Mutating a nanobody against bacterial KhpA

The nanobody covers a patch of the RNA-binding protein KhpA that runs from nonpolar helix residues and a glycine-rich loop to a strand and the acidic stretch beyond it. Every structure and binding effect here is computed, not measured.

Target: MKQLIEYIVSNIVNHPESVSVSEEATEDKDTTKYLIKVDPEDVGRVIGKQGKVIKAIRQLVRIAAIQKGTRAIVDLLEDETKVAAPQEPPAESPAETSVELSTEE

Starting nanobody: EVQLVESGGGLVQPGGSLRLSCAASGRTDDIYRMGWFRQAPGKGRELVASINLYLDSTYYPDSVEGRFTISRDNAKRMVYLQMNSLRAEDTAVYYCAARDRSGPGGGYDYWGQGTQVTVSS

Numbering is sequential along each chain, not by an antibody scheme. Mutations are always in the binder and build on the current lead, initially this starting design.

Problem 1. CDR2 residue Y54 rests on target I47, Q50, G51 and K55, T58 grazes target K33, and CDR3's D109 has no lasting contact. What do Y54L, T58F and D109N do together?

Solution. The variant is predicted to bind more weakly, with no reliable pose. Losing the aromatic ring may matter, but the three effects cannot be separated.

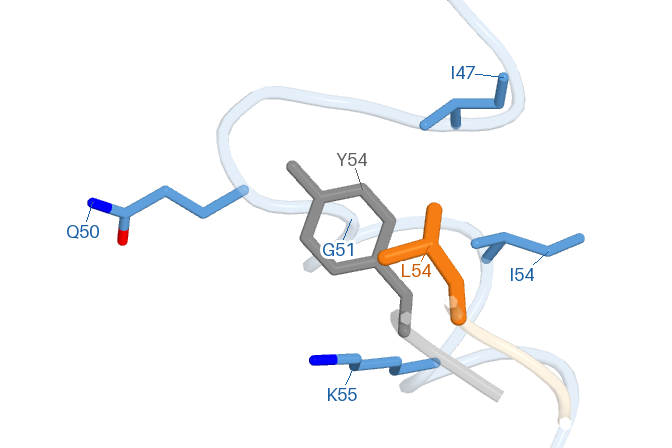
Y54L beside target I47, Q50, G51 and K55, with the old side chain gray, the new one orange and target residues blue. Only one of the repeated predictions is pictured each time, with dashes for its possible hydrogen bonds; the discussion ignores those that don't recur across predictions.

Problem 2. L55 in CDR2 sits against target I54, R58 and D75. How does L55F fare?

Solution. The predicted effect is negative, and the placement becomes uncertain. A rigid ring may fit this spot less well than leucine.

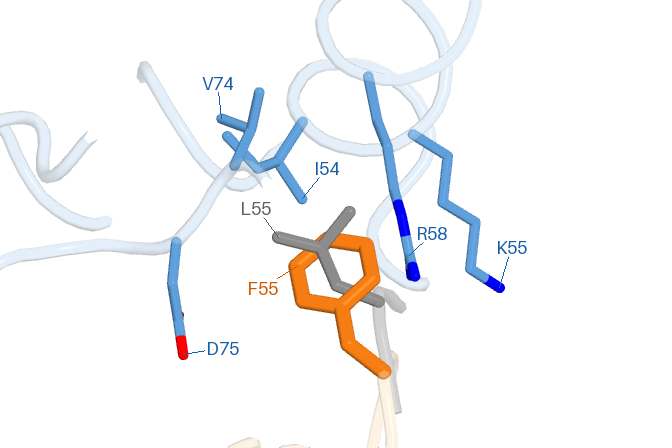
L55F near target I54, R58 and D75.

Problem 3. T58 only brushes target K33. What follows from T58Q?

Solution. Predicted binding is essentially unchanged. Q58 finds no steady partner, suggesting a peripheral position, although the pose shifts and binder N52 loses its hydrogen bond to target D75.

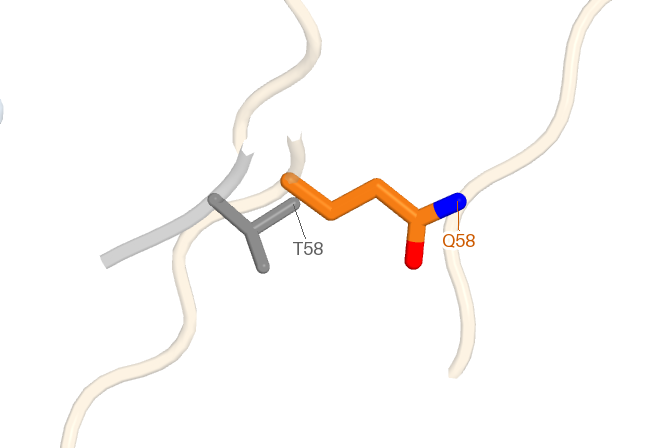
T58Q, with no target residue near enough to draw.

Problem 4. Y32 in CDR1 contacts target V43 and I47 and hydrogen-bonds to E78, while S57 in CDR2 hydrogen-bonds to target D75. What about Y32R with S57P?

Solution. This pair is predicted to bind much more weakly, and no dependable pose emerges. Arginine brings charge to a nonpolar patch and proline cannot donate a hydrogen bond; either could be responsible.

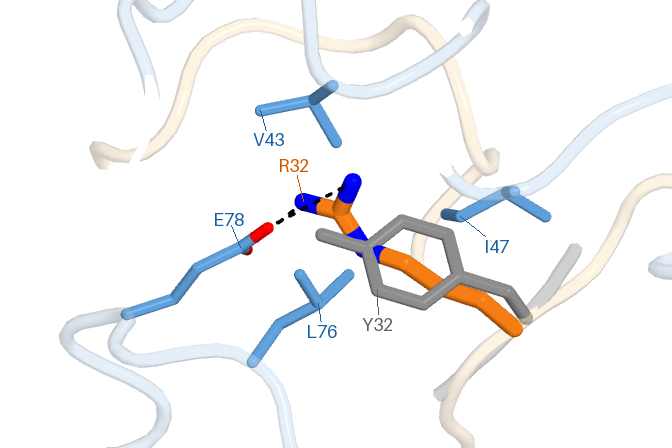
Y32R among target V43, I47, L76 and E78.

Problem 5. In CDR3, R99 forms a salt bridge with target E78, R101 lies along target I47, G48 and K49, and G107 has no regular partner. What do R99K, R101Y and G107Y bring?

Solution. The predicted effect is about neutral. K99 keeps the bridge, Y101 adds target G44, and Y107 stays free. The pose shifts, costing binder R33 and N52 their bonds to target D75, so gains and losses may cancel.

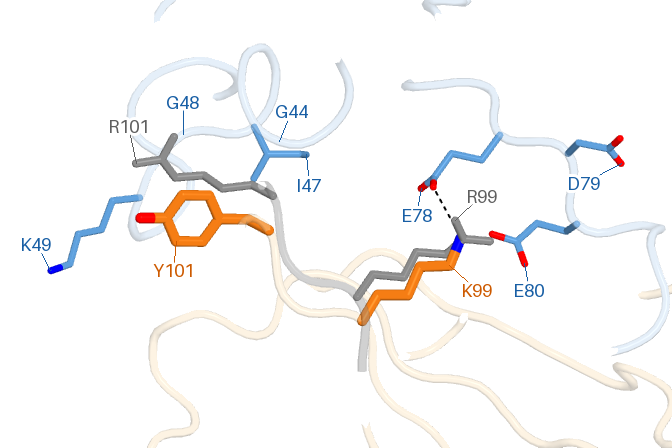
R101Y and R99K with target G44, I47, G48, K49 and E78.

Problem 6. Y54 and R101 both touch target I47 and the adjoining loop. How do Y54A and R101K change things?

Solution. The design is predicted to bind more weakly and has no trustworthy pose. Both side chains shrink, possibly leaving the loop less covered.

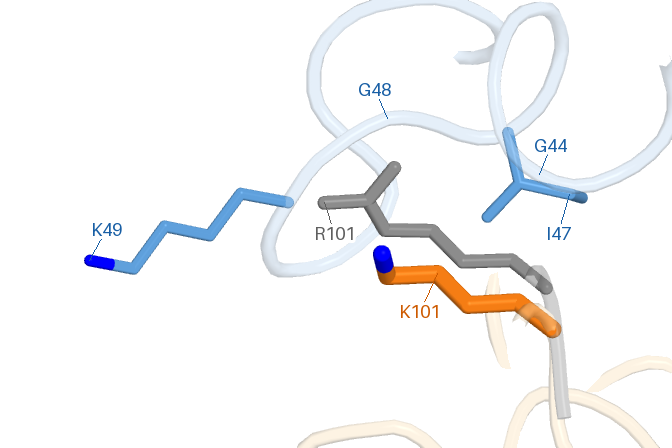
R101K next to target G44, I47, G48 and K49.

Problem 7. Neither Y59 in CDR2 nor D109 touches the target consistently. What happens with Y59D and D109A?

Solution. Predicted binding hardly moves. In a shifted pose, A109 skims target A84 and D59 approaches the like-charged target E80, apparently at little net cost.

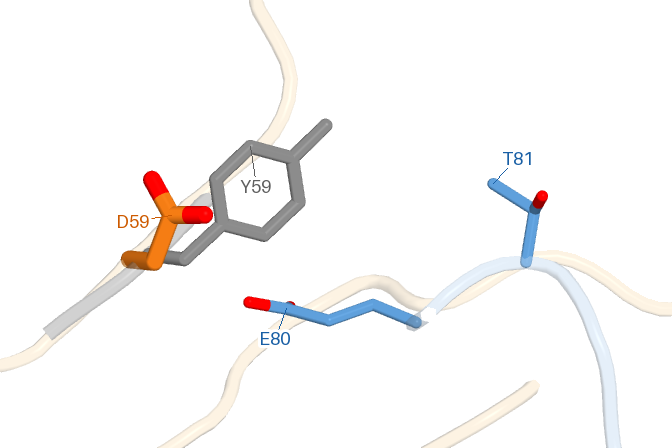
Y59D near target E80 and T81.

Problem 8. R99 pairs with target E78, and R101 meets target I47, G48 and K49. What if R99Y and R101Y are combined?

Solution. The predicted effect is strongly negative, with no credible pose. Tyrosine at 99 cannot form the salt bridge, a plausible cause, though two positions change.

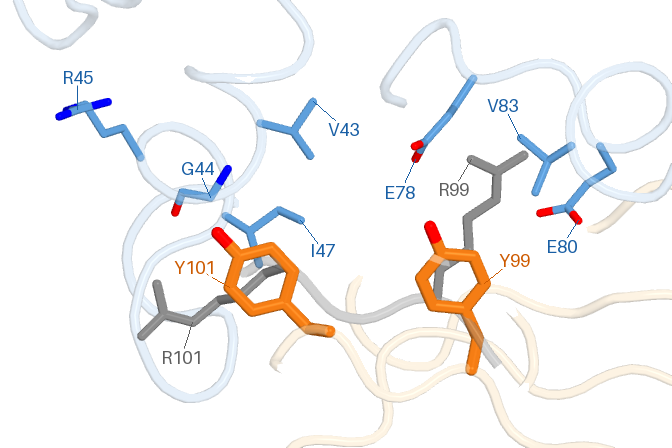
R101Y and R99Y with target G44, I47, E78 and E80.

Problem 9. Y54 covers target I47, Q50, G51 and K55. What does Y54R do alone?

Solution. It is predicted to bind more weakly, and its pose is unresolved. Since leucine and alanine also appear in weaker predictions, this surface probably favors a broad, flat ring.

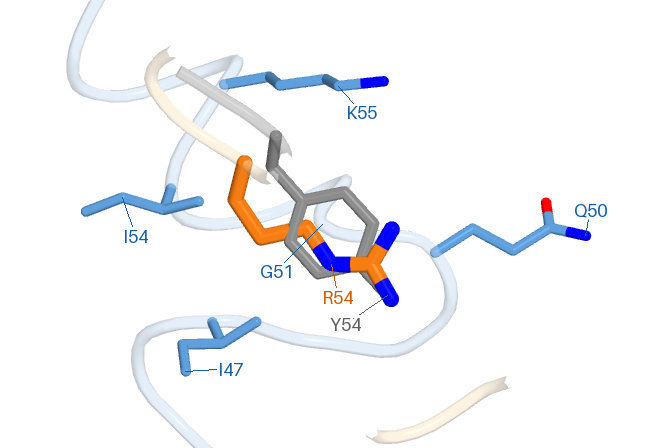
Y54R laid onto the earlier design's pose, beside target I47, Q50, G51 and K55.

Problem 10. R101 runs along target I47, G48 and K49. What is the result of R101Y by itself?

Solution. The variant is predicted to bind more tightly and becomes the current lead. Y101 lies on target G44, G48 and K49, where a ring may suit the exposed glycine backbone and spare the lysine a positive neighbor. The pose shifts: binder D29 gains hydrogen bonds to target Q50, while binder Y32 leaves target E78 and binder R33 leaves target D75. This result also points to R99Y as the liability in round 8.

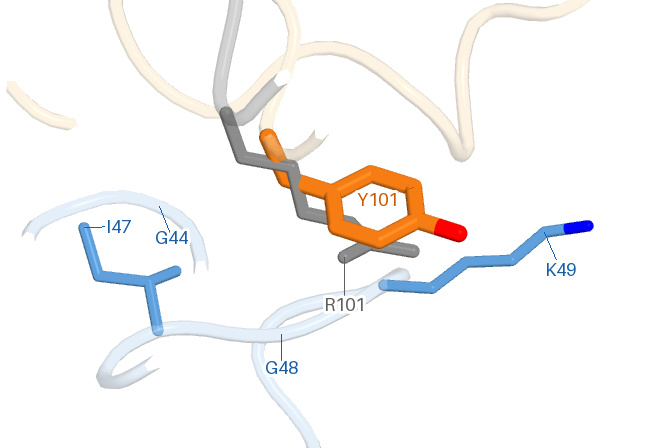
R101Y against target G44, I47, G48 and K49.

Problem 11. R99 now forms salt bridges with target E78 and E80. How does R99K perform?

Solution. Despite the conserved charge, it is predicted to bind far more weakly. K99 scarcely reaches target E78, and binder D29 loses target Q50. Arginine's forked tip probably spans both glutamates better, a role it lacked when round 5 tolerated lysine.

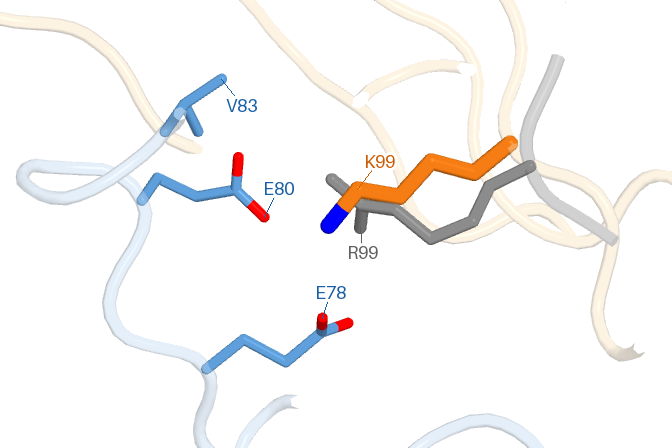
R99K near target E78, E80 and V83.

Problem 12. D29 in CDR1 touches target K49 and hydrogen-bonds to Q50, including backbone to backbone. What comes of D29T?

Solution. The prediction shows no appreciable change. The pose shifts and T29 merely rests on target Q50, so those hydrogen bonds seem dispensable.

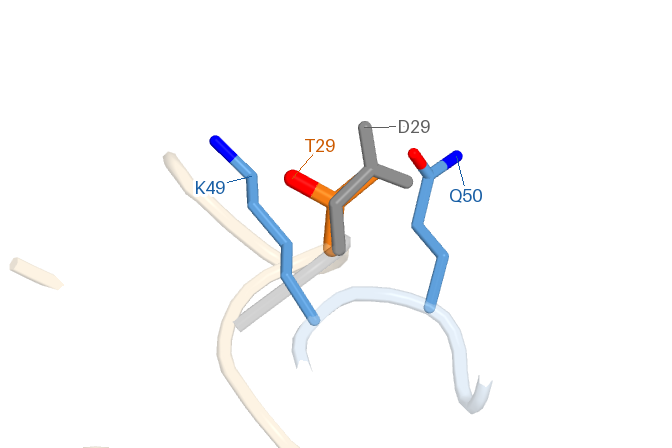
D29T beside target K49 and Q50.

Problem 13. R33 in CDR1 lies against target E78 and E80, forming salt bridges with both. What does R33Y do?

Solution. A large negative effect is predicted, and no convincing pose remains. The acidic pair likely needs a positive partner here.

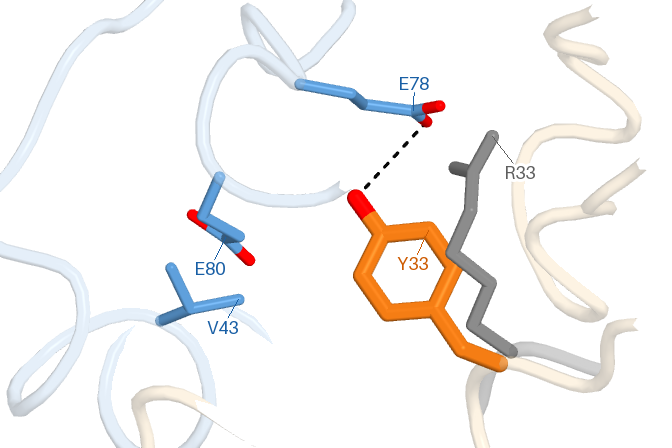
R33Y with target V43, E78 and E80.

Problem 14. S50 in CDR2 hydrogen-bonds to target E80, and Y54 now sits on target Q50 and G51. How do S50Y and Y54V fare?

Solution. Together they are predicted to bind much more weakly, without a settled pose. Added bulk at 50, the missing ring at 54, or both could explain it.

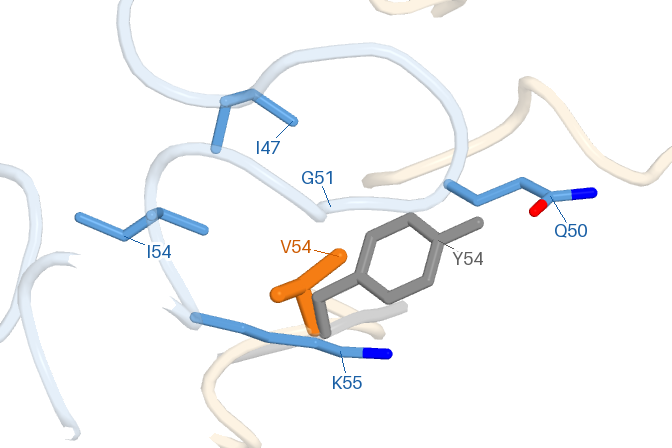
Y54V near target I47, Q50, G51 and K55.

Problem 15. Y101 covers target G44, G48 and K49, while G107 just reaches target V83. What follows from Y101W and G107E?

Solution. The predicted effect is positive, making this the current lead. W101 keeps the same partners and E107 settles against target P86. The larger ring or the new contact may help, but neither is tested alone.

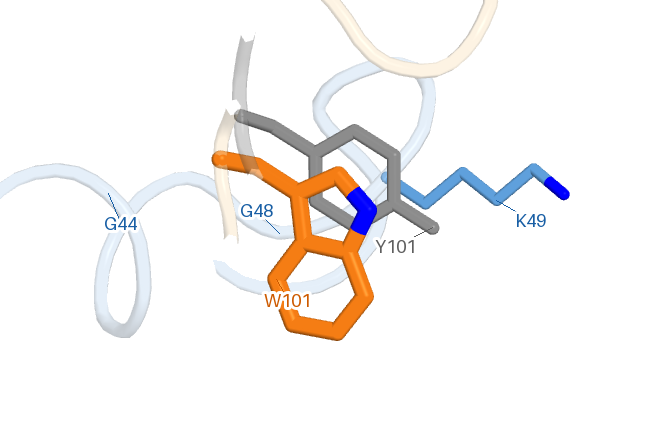
Y101W over target G44, G48 and K49.

Problem 16. S57 now hydrogen-bonds to target E78, W101 rests on target G44, G48 and K49, and S102 in CDR3 has no stable contact. What do S57N, W101Y and S102R do?

Solution. The design is predicted to bind more tightly and takes over as the current lead. N57 hydrogen-bonds to target D75, E78 and the L76 backbone, Y101 keeps tryptophan's partners, and R102 stays unengaged. Asparagine's amide, both donor and acceptor, offers a plausible explanation, though its share is not isolated.

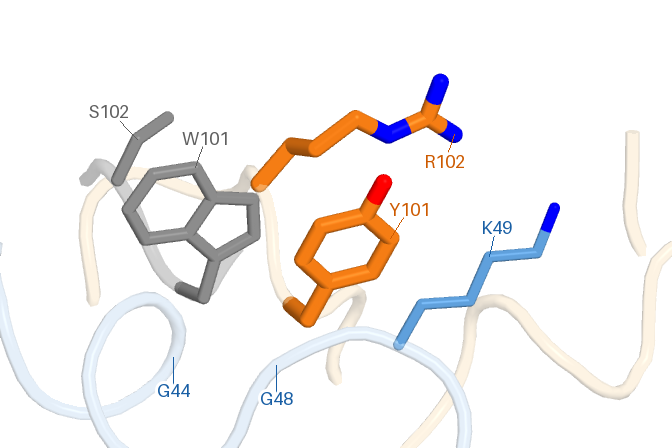
W101Y and S102R with target G44, G48 and K49.

Problem 17. Y32 nestles against target V43, G44 and I47, and Y108 in CDR3 contacts target V83 and hydrogen-bonds to E80. What about Y32M with Y108R?

Solution. The predicted effect is sharply negative, with no reliable placement. Two rings leave partly nonpolar surfaces at once, and either loss might be responsible.

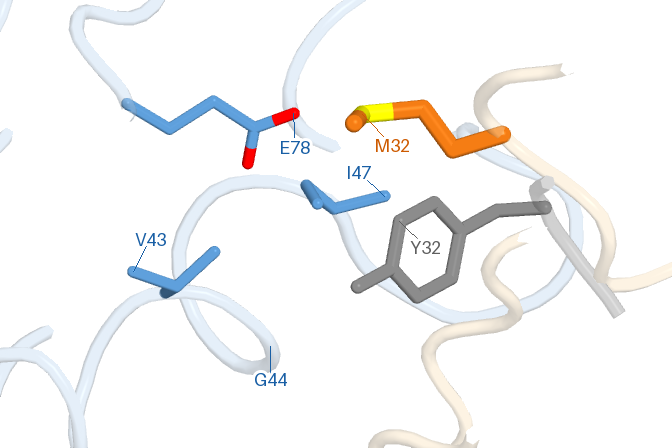
Y32M among target V43, G44, I47 and E78.

The best design overall comes from round 16 and carries S57N, R101Y, S102R and G107E. It is predicted to bind much more tightly than the start, with moderate confidence in the modelled interface.

Final nanobody: EVQLVESGGGLVQPGGSLRLSCAASGRTDDIYRMGWFRQAPGKGRELVASINLYLDNTYYPDSVEGRFTISRDNAKRMVYLQMNSLRAEDTAVYYCAARDYRGPGGEYDYWGQGTQVTVSS

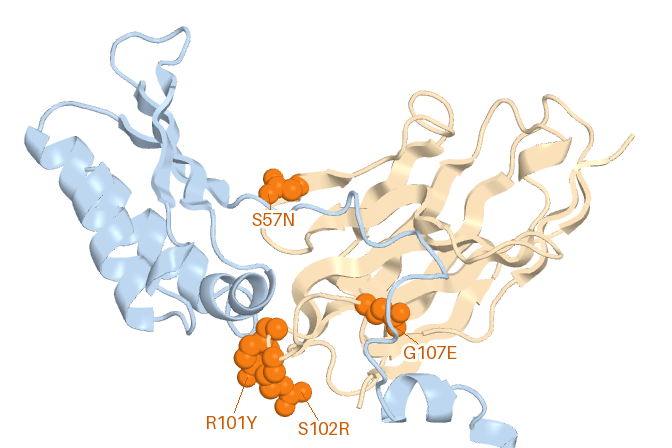
The final complex, with the target pale blue, the binder pale orange and side chains that differ from the start as orange spheres.

Against KhpA, the predictions favor arginines at binder positions 33 and 99, facing the acidic target residues E78 and E80. They favor aromatic rings along the target's glycine-rich loop: tyrosine or tryptophan at binder 101 over target G44, G48 and K49, and tyrosine at binder 54 over target Q50 and G51. Leucine suits binder 55, against target I54.

Evidence from combined mutations, which is less certain, supports keeping binder Y32 on target V43 and I47, binder S50 and Y108 beside target E80, and binder N57 along the target strand. Binder positions 29, 58, 59 and 109 appear more tolerant. The predictions discourage removing the ring at 54, putting phenylalanine at 55, and replacing either interface arginine at 33 or 99, even with lysine at 99.